# Tuning a nanobody against an anti-sigma factor antagonist

The target, an anti-sigma factor antagonist from Acidobacteriota (possibly a single domain): MSPRREKRNTVALEITLREQGDVTILDLNGRATIGLGNDLLNAKLRQVVDSGAKKLLINLAGMTQIDSSGISSVVRTFVTMERSNGSLKLLSPLGRVKEVLAVTRLLAAIPTFEDEAKALASFR

The starting nanobody: QVQLVESGGGLVQAGGSLRLSCAASGSISDYISVGWYRQAPGKQRELVAAIIDEELIKYADSVKGRFTLSRDNAKNTVYLQMNSLKPEDTAVYYCNVANYTEYWGQGTQVTVSS

The two are predicted to dock like this:
Amino acid sequence: MSPRREKRNTVALEITLREQGDVTILDLNGRATIGLGNDLLNAKLRQVVDSGAKKLLINLAGMTQIDSSGISSVVRTFVTMERSNGSLKLLSPLGRVKEVLAVTRLLAAIPTFEDEAKALASFR
Amino acid sequence: QVQLVESGGGLVQAGGSLRLSCAASGSISDYISVGWYRQAPGKQRELVAAIIDEELIKYADSVKGRFTLSRDNAKNTVYLQMNSLKPEDTAVYYCNVANYTEYWGQGTQVTVSS
């Protein structure tokens, strides 16, 4: 039985993989903070890159928190994909996550969209 | 909390070069982003260049190929090498560092005469 406090207040990051054509979409739900959440994010991003994905869209609409470790995982993946002629893009950062990504200038450096259809079209 | 002091601004002829320095009173490695912004009279402050998480460097399109951002963590200093300067590069240039909060220097004037 999982501790009830962890289930209510420390929701692990859940990552769902979708594909639309040749675009890999990661739906992130919960928190990418120090510990299990960041470990899961980093591992999934590495798996997607190692599988040879060239078009990666990270859906942030369900993410409620991200820290420097999560930011580093995203930055490293972006740089790695650019070197292999791939692309990483962001979808729908909201609330505090959007604020943190803006002040650290990630939203200026990584293409970011509010609409999934527009994000998908941008990979053509 | 961190103090940022810019230097290296001045008057230069078009086609010339300047190197801006930004000395920080503390470790710049503690920040997710470090970089430079500029503000011309009557315009909004705009990003010139930033290093994000020590790996990702973003340049404004208008300066790409002409400006080079670098950092020296041992000296807690950020540099902006500006080559092939144009009159439209005339602005006050500000050093910036950020994590969950951002900090600004006082600015240094760069004036490029035609």

The site on the target comprises helical residues S68, I71, S72, V75, R76, F78, V79, R83, V100, V103, T104, L106 and A109, plus loop residues I66, D67 and R105. Numbering is sequential along each chain, with no antibody scheme applied.

All structures and binding outcomes here are predictions from modeled interfaces, not measurements. Each variant mutates the binder and is compared with the template, the best design so far.

## CDR2 and CDR3

What does L56V do in CDR2?

Result: Predicted binding is weaker. L56 rests against the target's V75, F78 and A109, whereas valine meets V79 and E82, and neighboring contacts shift. The shorter side chain probably fills the hydrophobic patch less well.

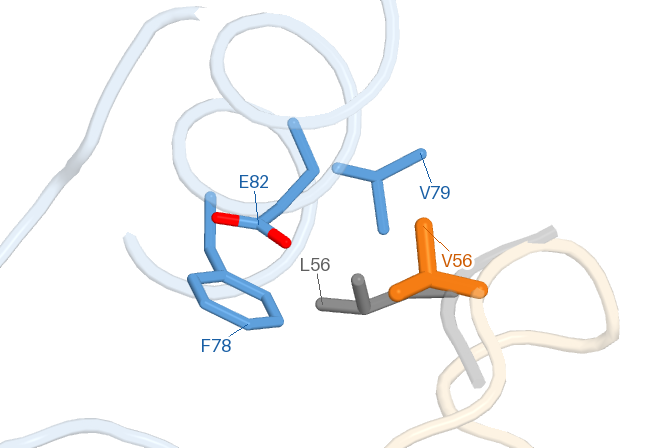
L56V beside target F78, V79 and E82, with the old side chain gray, the new one orange and target residues blue. In every panel, a dashed line is a polar contact in that particular model; the text goes by what most predictions agree on, which may be fewer bonds.

How does K58R, also in CDR2, fare?

Result: Predicted affinity falls sharply. K58 lies against the target's A108 and A109, but the variant cannot be placed reliably. The charge is unchanged, so arginine's broader tip may be the difficulty.

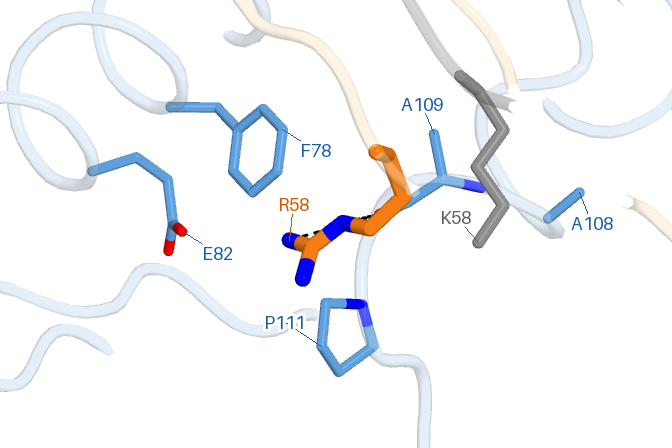
K58R near target F78, E82, A108, A109 and P111.

What follows from E102Y in CDR3?

Result: Predicted binding is much weaker. E102 touches the target's V103 and forms a salt bridge with its R105. The variant's pose is uncertain, but neutral tyrosine cannot supply that charge pairing, a likely cause.

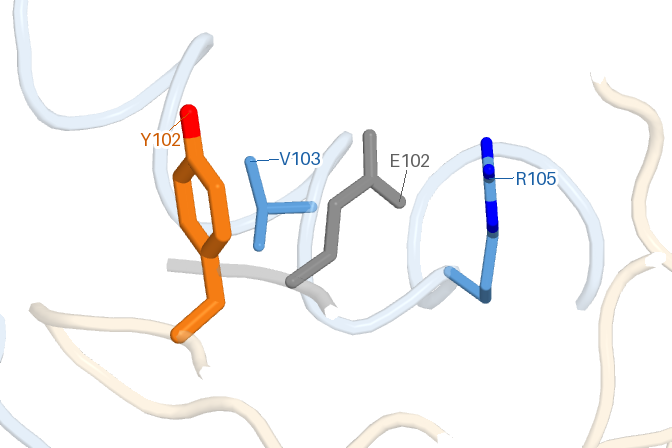
E102Y with target V103 and R105.

What happens with L56F?

Result: Predicted affinity falls, and no dependable pose emerges. A rigid ring may fit poorly where leucine meets the target's V75, F78 and A109. With valine also behind, shape seems to matter as well as hydrophobicity.

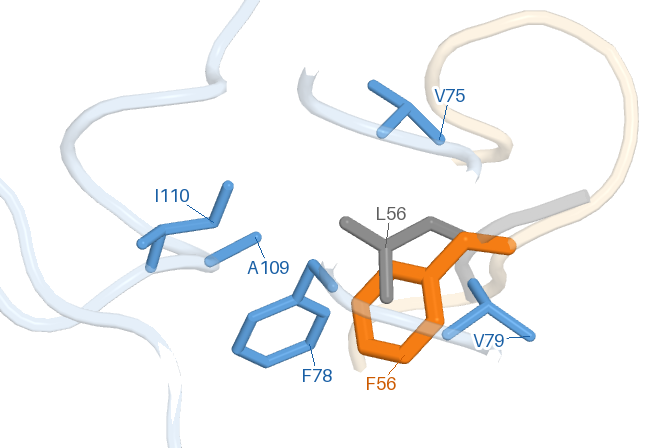
L56F near target V75, F78, V79, A109 and I110.

## CDR2 along the target's helices

What is the effect of D53A?

Result: The variant has weaker predicted binding. Alanine still touches the target's S72 and V75 but lacks aspartate's hydrogen bond to S72, which suggests that this polar link contributes.

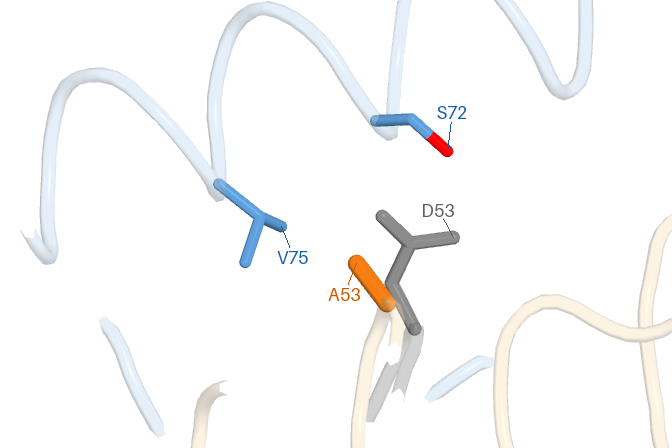
D53A with target S72 and V75.

How does the neighboring mutation I52R compare?

Result: Predicted affinity drops steeply. I52 sits against the target's R105 and L106, while the variant finds no convincing arrangement. A positive charge beside R105 and a hydrophobic leucine is plausibly unwelcome.

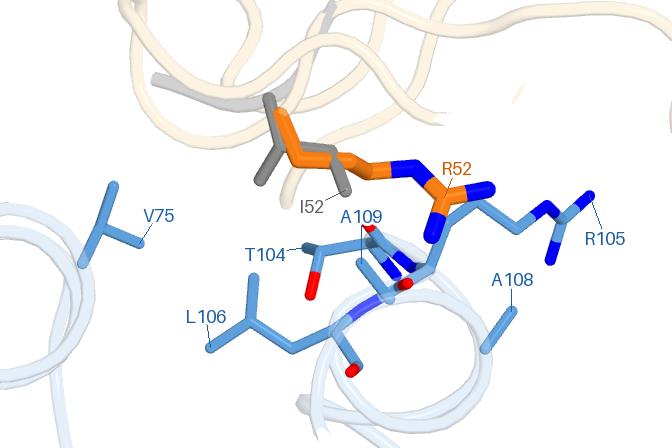
I52R near target T104, R105, L106 and A109.

What does E55I change?

Result: Predicted binding is stronger, and this variant becomes the template. Glutamate only grazes the target's V75, R76 and V79, whereas isoleucine settles against all three. A hydrocarbon side chain likely suits the two valines and arginine's aliphatic stem.

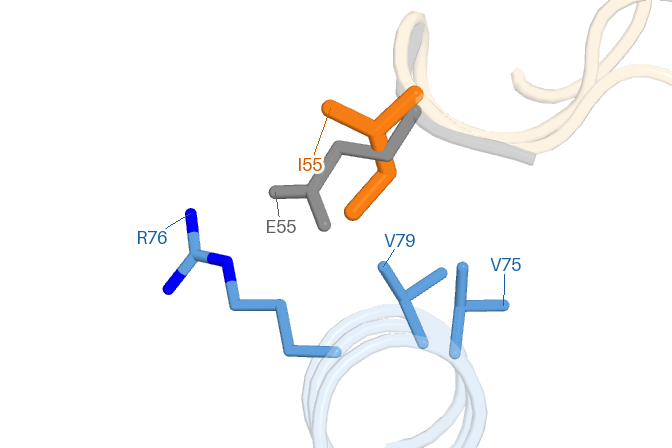
E55I with target V75, R76 and V79.

What does I52R do with I55 in place?

Result: Again, predicted binding is far weaker. Isoleucine's packing on the target's R105 and L106 gives way to an unresolved pose, consistent with the same charge mismatch.

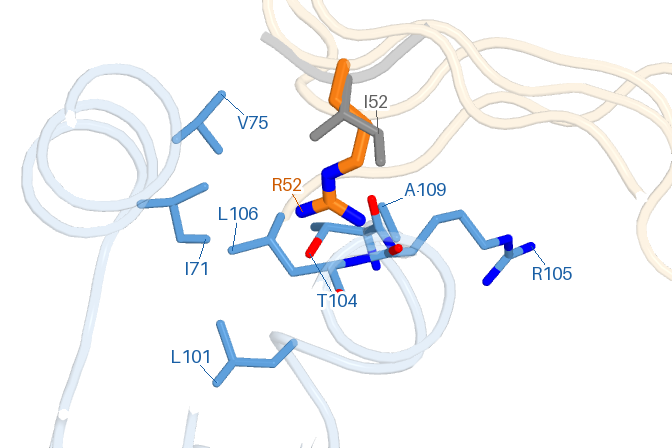
I52R near target I71, V75, T104, R105 and L106.

What about I52W?

Result: Predicted affinity rises, so the template now carries E55I+I52W. Tryptophan keeps the contacts with the target's R105 and L106, reaches A109 and hydrogen-bonds to the T104 backbone. Its broad, uncharged ring probably covers this surface better.

Elsewhere, binder D53 gains a salt bridge with target R76, and binder S33 swaps packing on T104 for a hydrogen bond to its backbone. Binder Y37 loses its hydrogen bond to R105, and I55 leaves V75.

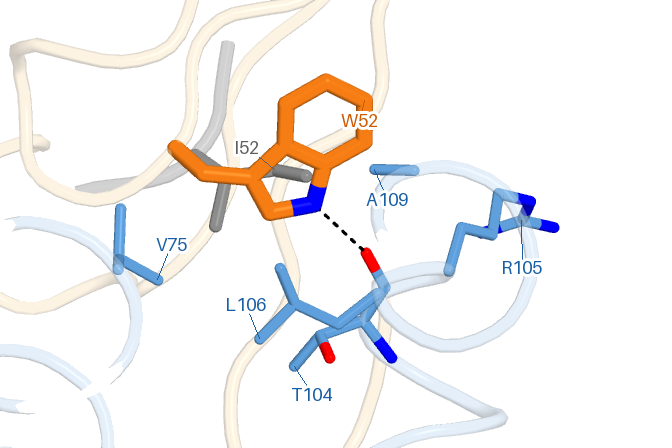
I52W with target V75, T104, R105, L106 and A109.

## CDR1 and CDR3

What does I32A do in CDR1?

Result: Predicted binding is essentially unchanged, and the template keeps I32. Alanine retains the contacts with the target's I71 and T104 and adds S68, while binder Y100 loses its hydrogen bond to the S68 backbone. Bulk appears dispensable here.

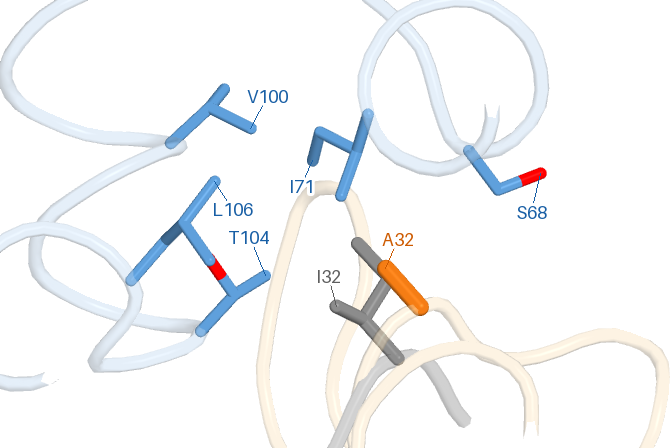
I32A with target S68, I71 and T104.

How does A98Y fare in CDR3?

Result: Predicted affinity falls a long way. A98 fits against the target's T104, and the variant has no trustworthy pose. There may be too little room for a ring.

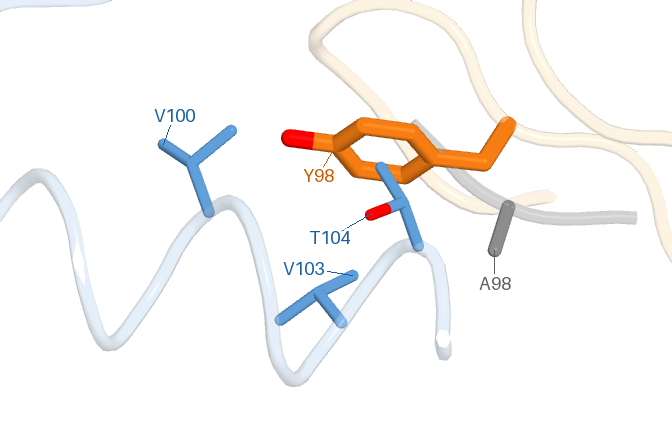
A98Y near target V100, V103 and T104.

What comes of E102H?

Result: Predicted binding is much weaker, and the arrangement is uncertain. Like tyrosine, histidine lacks the negative charge that pairs with the target's R105. Both results point to that salt bridge, although ring shape could also matter.

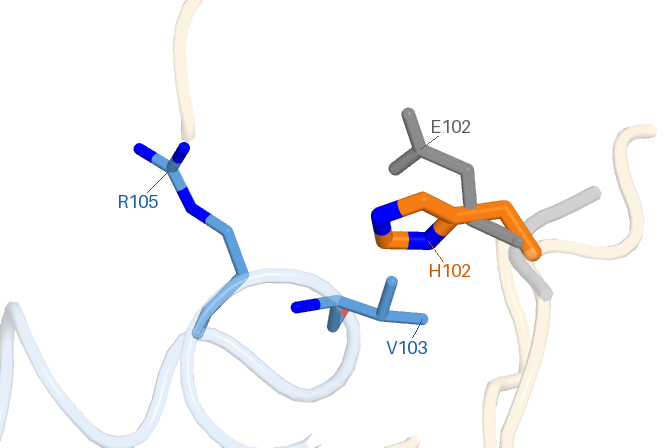
E102H with target V103 and R105.

And T101L, one residue earlier?

Result: Predicted affinity holds about level, so T101 stays. Both side chains merely brush the target's V103, which probably leaves the added hydrocarbon little to do.

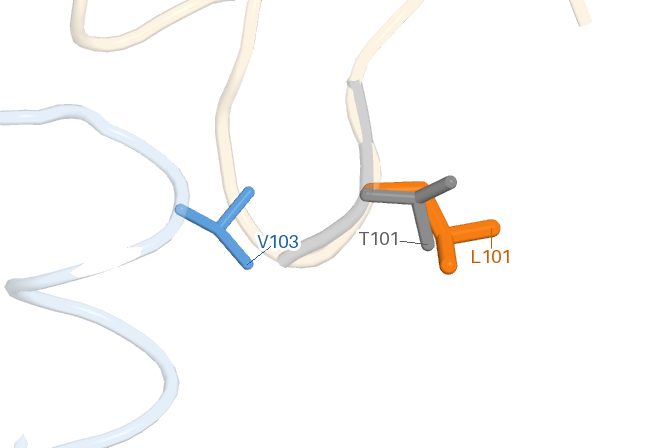
T101L beside target V103.

What is the effect of Y100W?

Result: Predicted affinity falls. Tryptophan keeps the contacts with the target's D67 and V100 and spreads onto S68 and I71, but loses tyrosine's hydrogen bond to the S68 backbone. Binder S33 also loses its bond to the T104 backbone. These losses may outweigh the extra packing and the new hydrogen bonds from binder Y37 and W52 to R105.

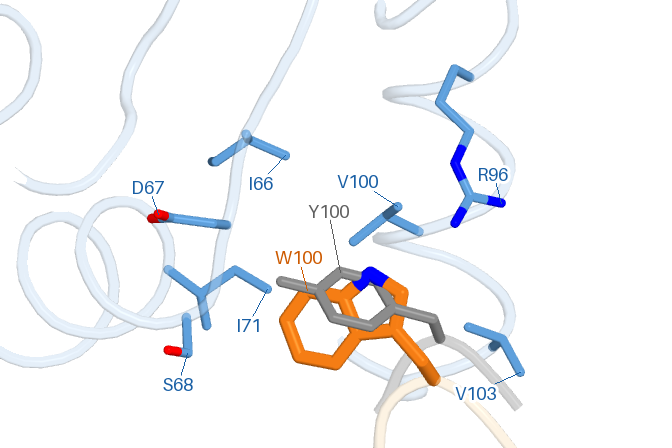
Y100W with target D67, S68, I71 and V100.

How does N99L compare?

Result: Predicted binding is far stronger, and L99 joins the template. Asparagine hardly meets the target's V100, V103 and T104. Leucine instead lies against S68, and binder S33 regains its packing on T104. These modest changes do not explain so large a gain, though leucine may help seat the loop.

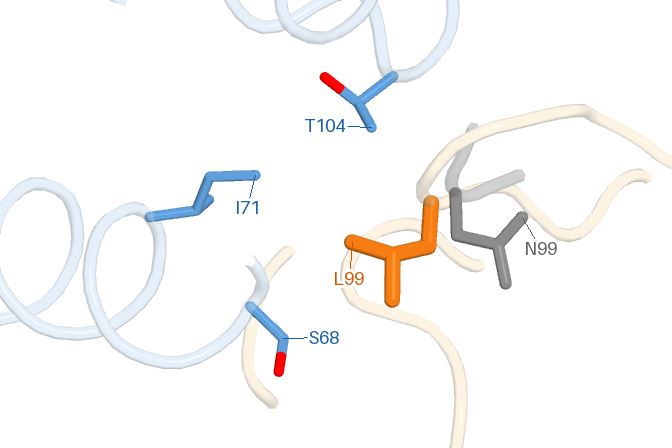
N99L with target S68, I71 and T104.

## CDR2 positions 55 and 52

What does I55D do?

Result: Predicted binding is weaker. Aspartate keeps the contact with the target's V79 and adds a salt bridge to R83, but binder D53 loses its hydrogen bonds to S72 and R76. Both acidic residues trail isoleucine, suggesting that this position prefers a nonpolar side chain.

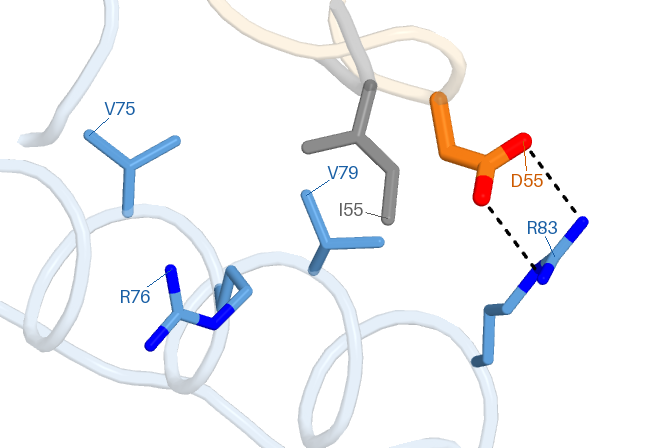
I55D with target V75, R76, V79 and R83.

What happens with W52T?

Result: Predicted affinity falls heavily. Threonine still hydrogen-bonds to the target's T104 backbone and touches L106, but no longer reaches R105 or A109. Binder S33 also loses its bond to T104. Tryptophan's advantage therefore seems to need its large surface, beyond the hydrogen bond alone.

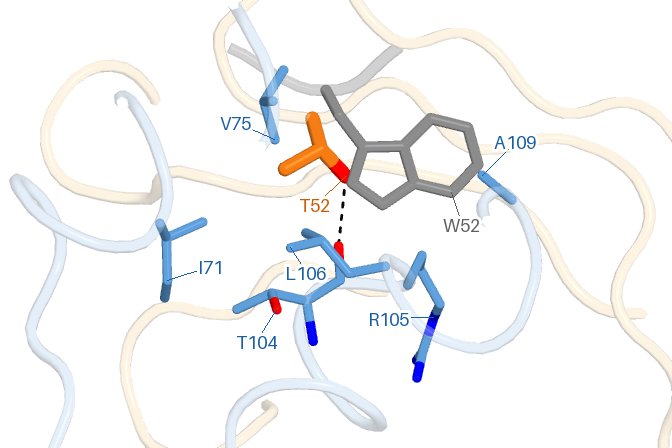
W52T with target T104, R105, L106 and A109.

## The whole interface

The best design is I52W+E55I+N99L. Its predicted binding is far stronger than the starting nanobody's, and its interface is modeled with confidence.

Its sequence: QVQLVESGGGLVQAGGSLRLSCAASGSISDYISVGWYRQAPGKQRELVAAIWDEILIKYADSVKGRFTLSRDNAKNTVYLQMNSLKPEDTAVYYCNVALYTEYWGQGTQVTVSS

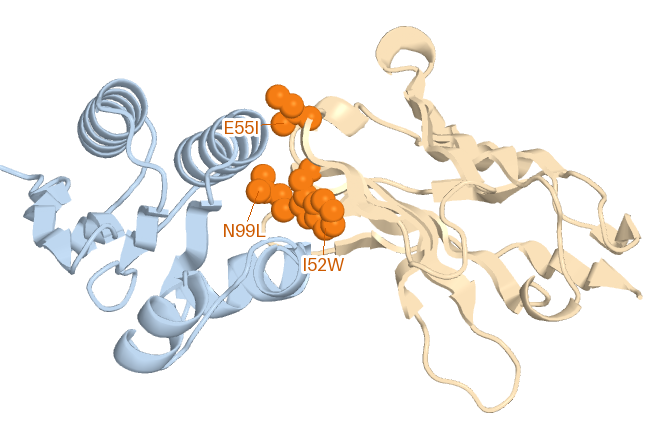
The whole final complex, with the target pale blue, the binder pale orange and the side chains that differ from the start as orange spheres.

## What this target wants from a binder

In CDR2, the predictions favor a large, uncharged aromatic at binder position 52, covering target R105, L106 and A109. They favor isoleucine at 55 and leucine at 56 along the target's V75, F78 and V79 patch. Binder D53 supplies polar links to target S72 and R76, and K58 sits against target A109.

In CDR3, they favor a small residue at 98 beside target T104, leucine at 99 and tyrosine at 100 near target S68, and a negative charge at 102 for target R105. Binder positions 32 and 101 tolerate the one substitution tried at each.

The predictions disfavor arginine at 52 or 58, threonine at 52, alanine at 53, acids at 55, valine or phenylalanine at 56, tyrosine at 98, tryptophan at 100, and tyrosine or histidine at 102.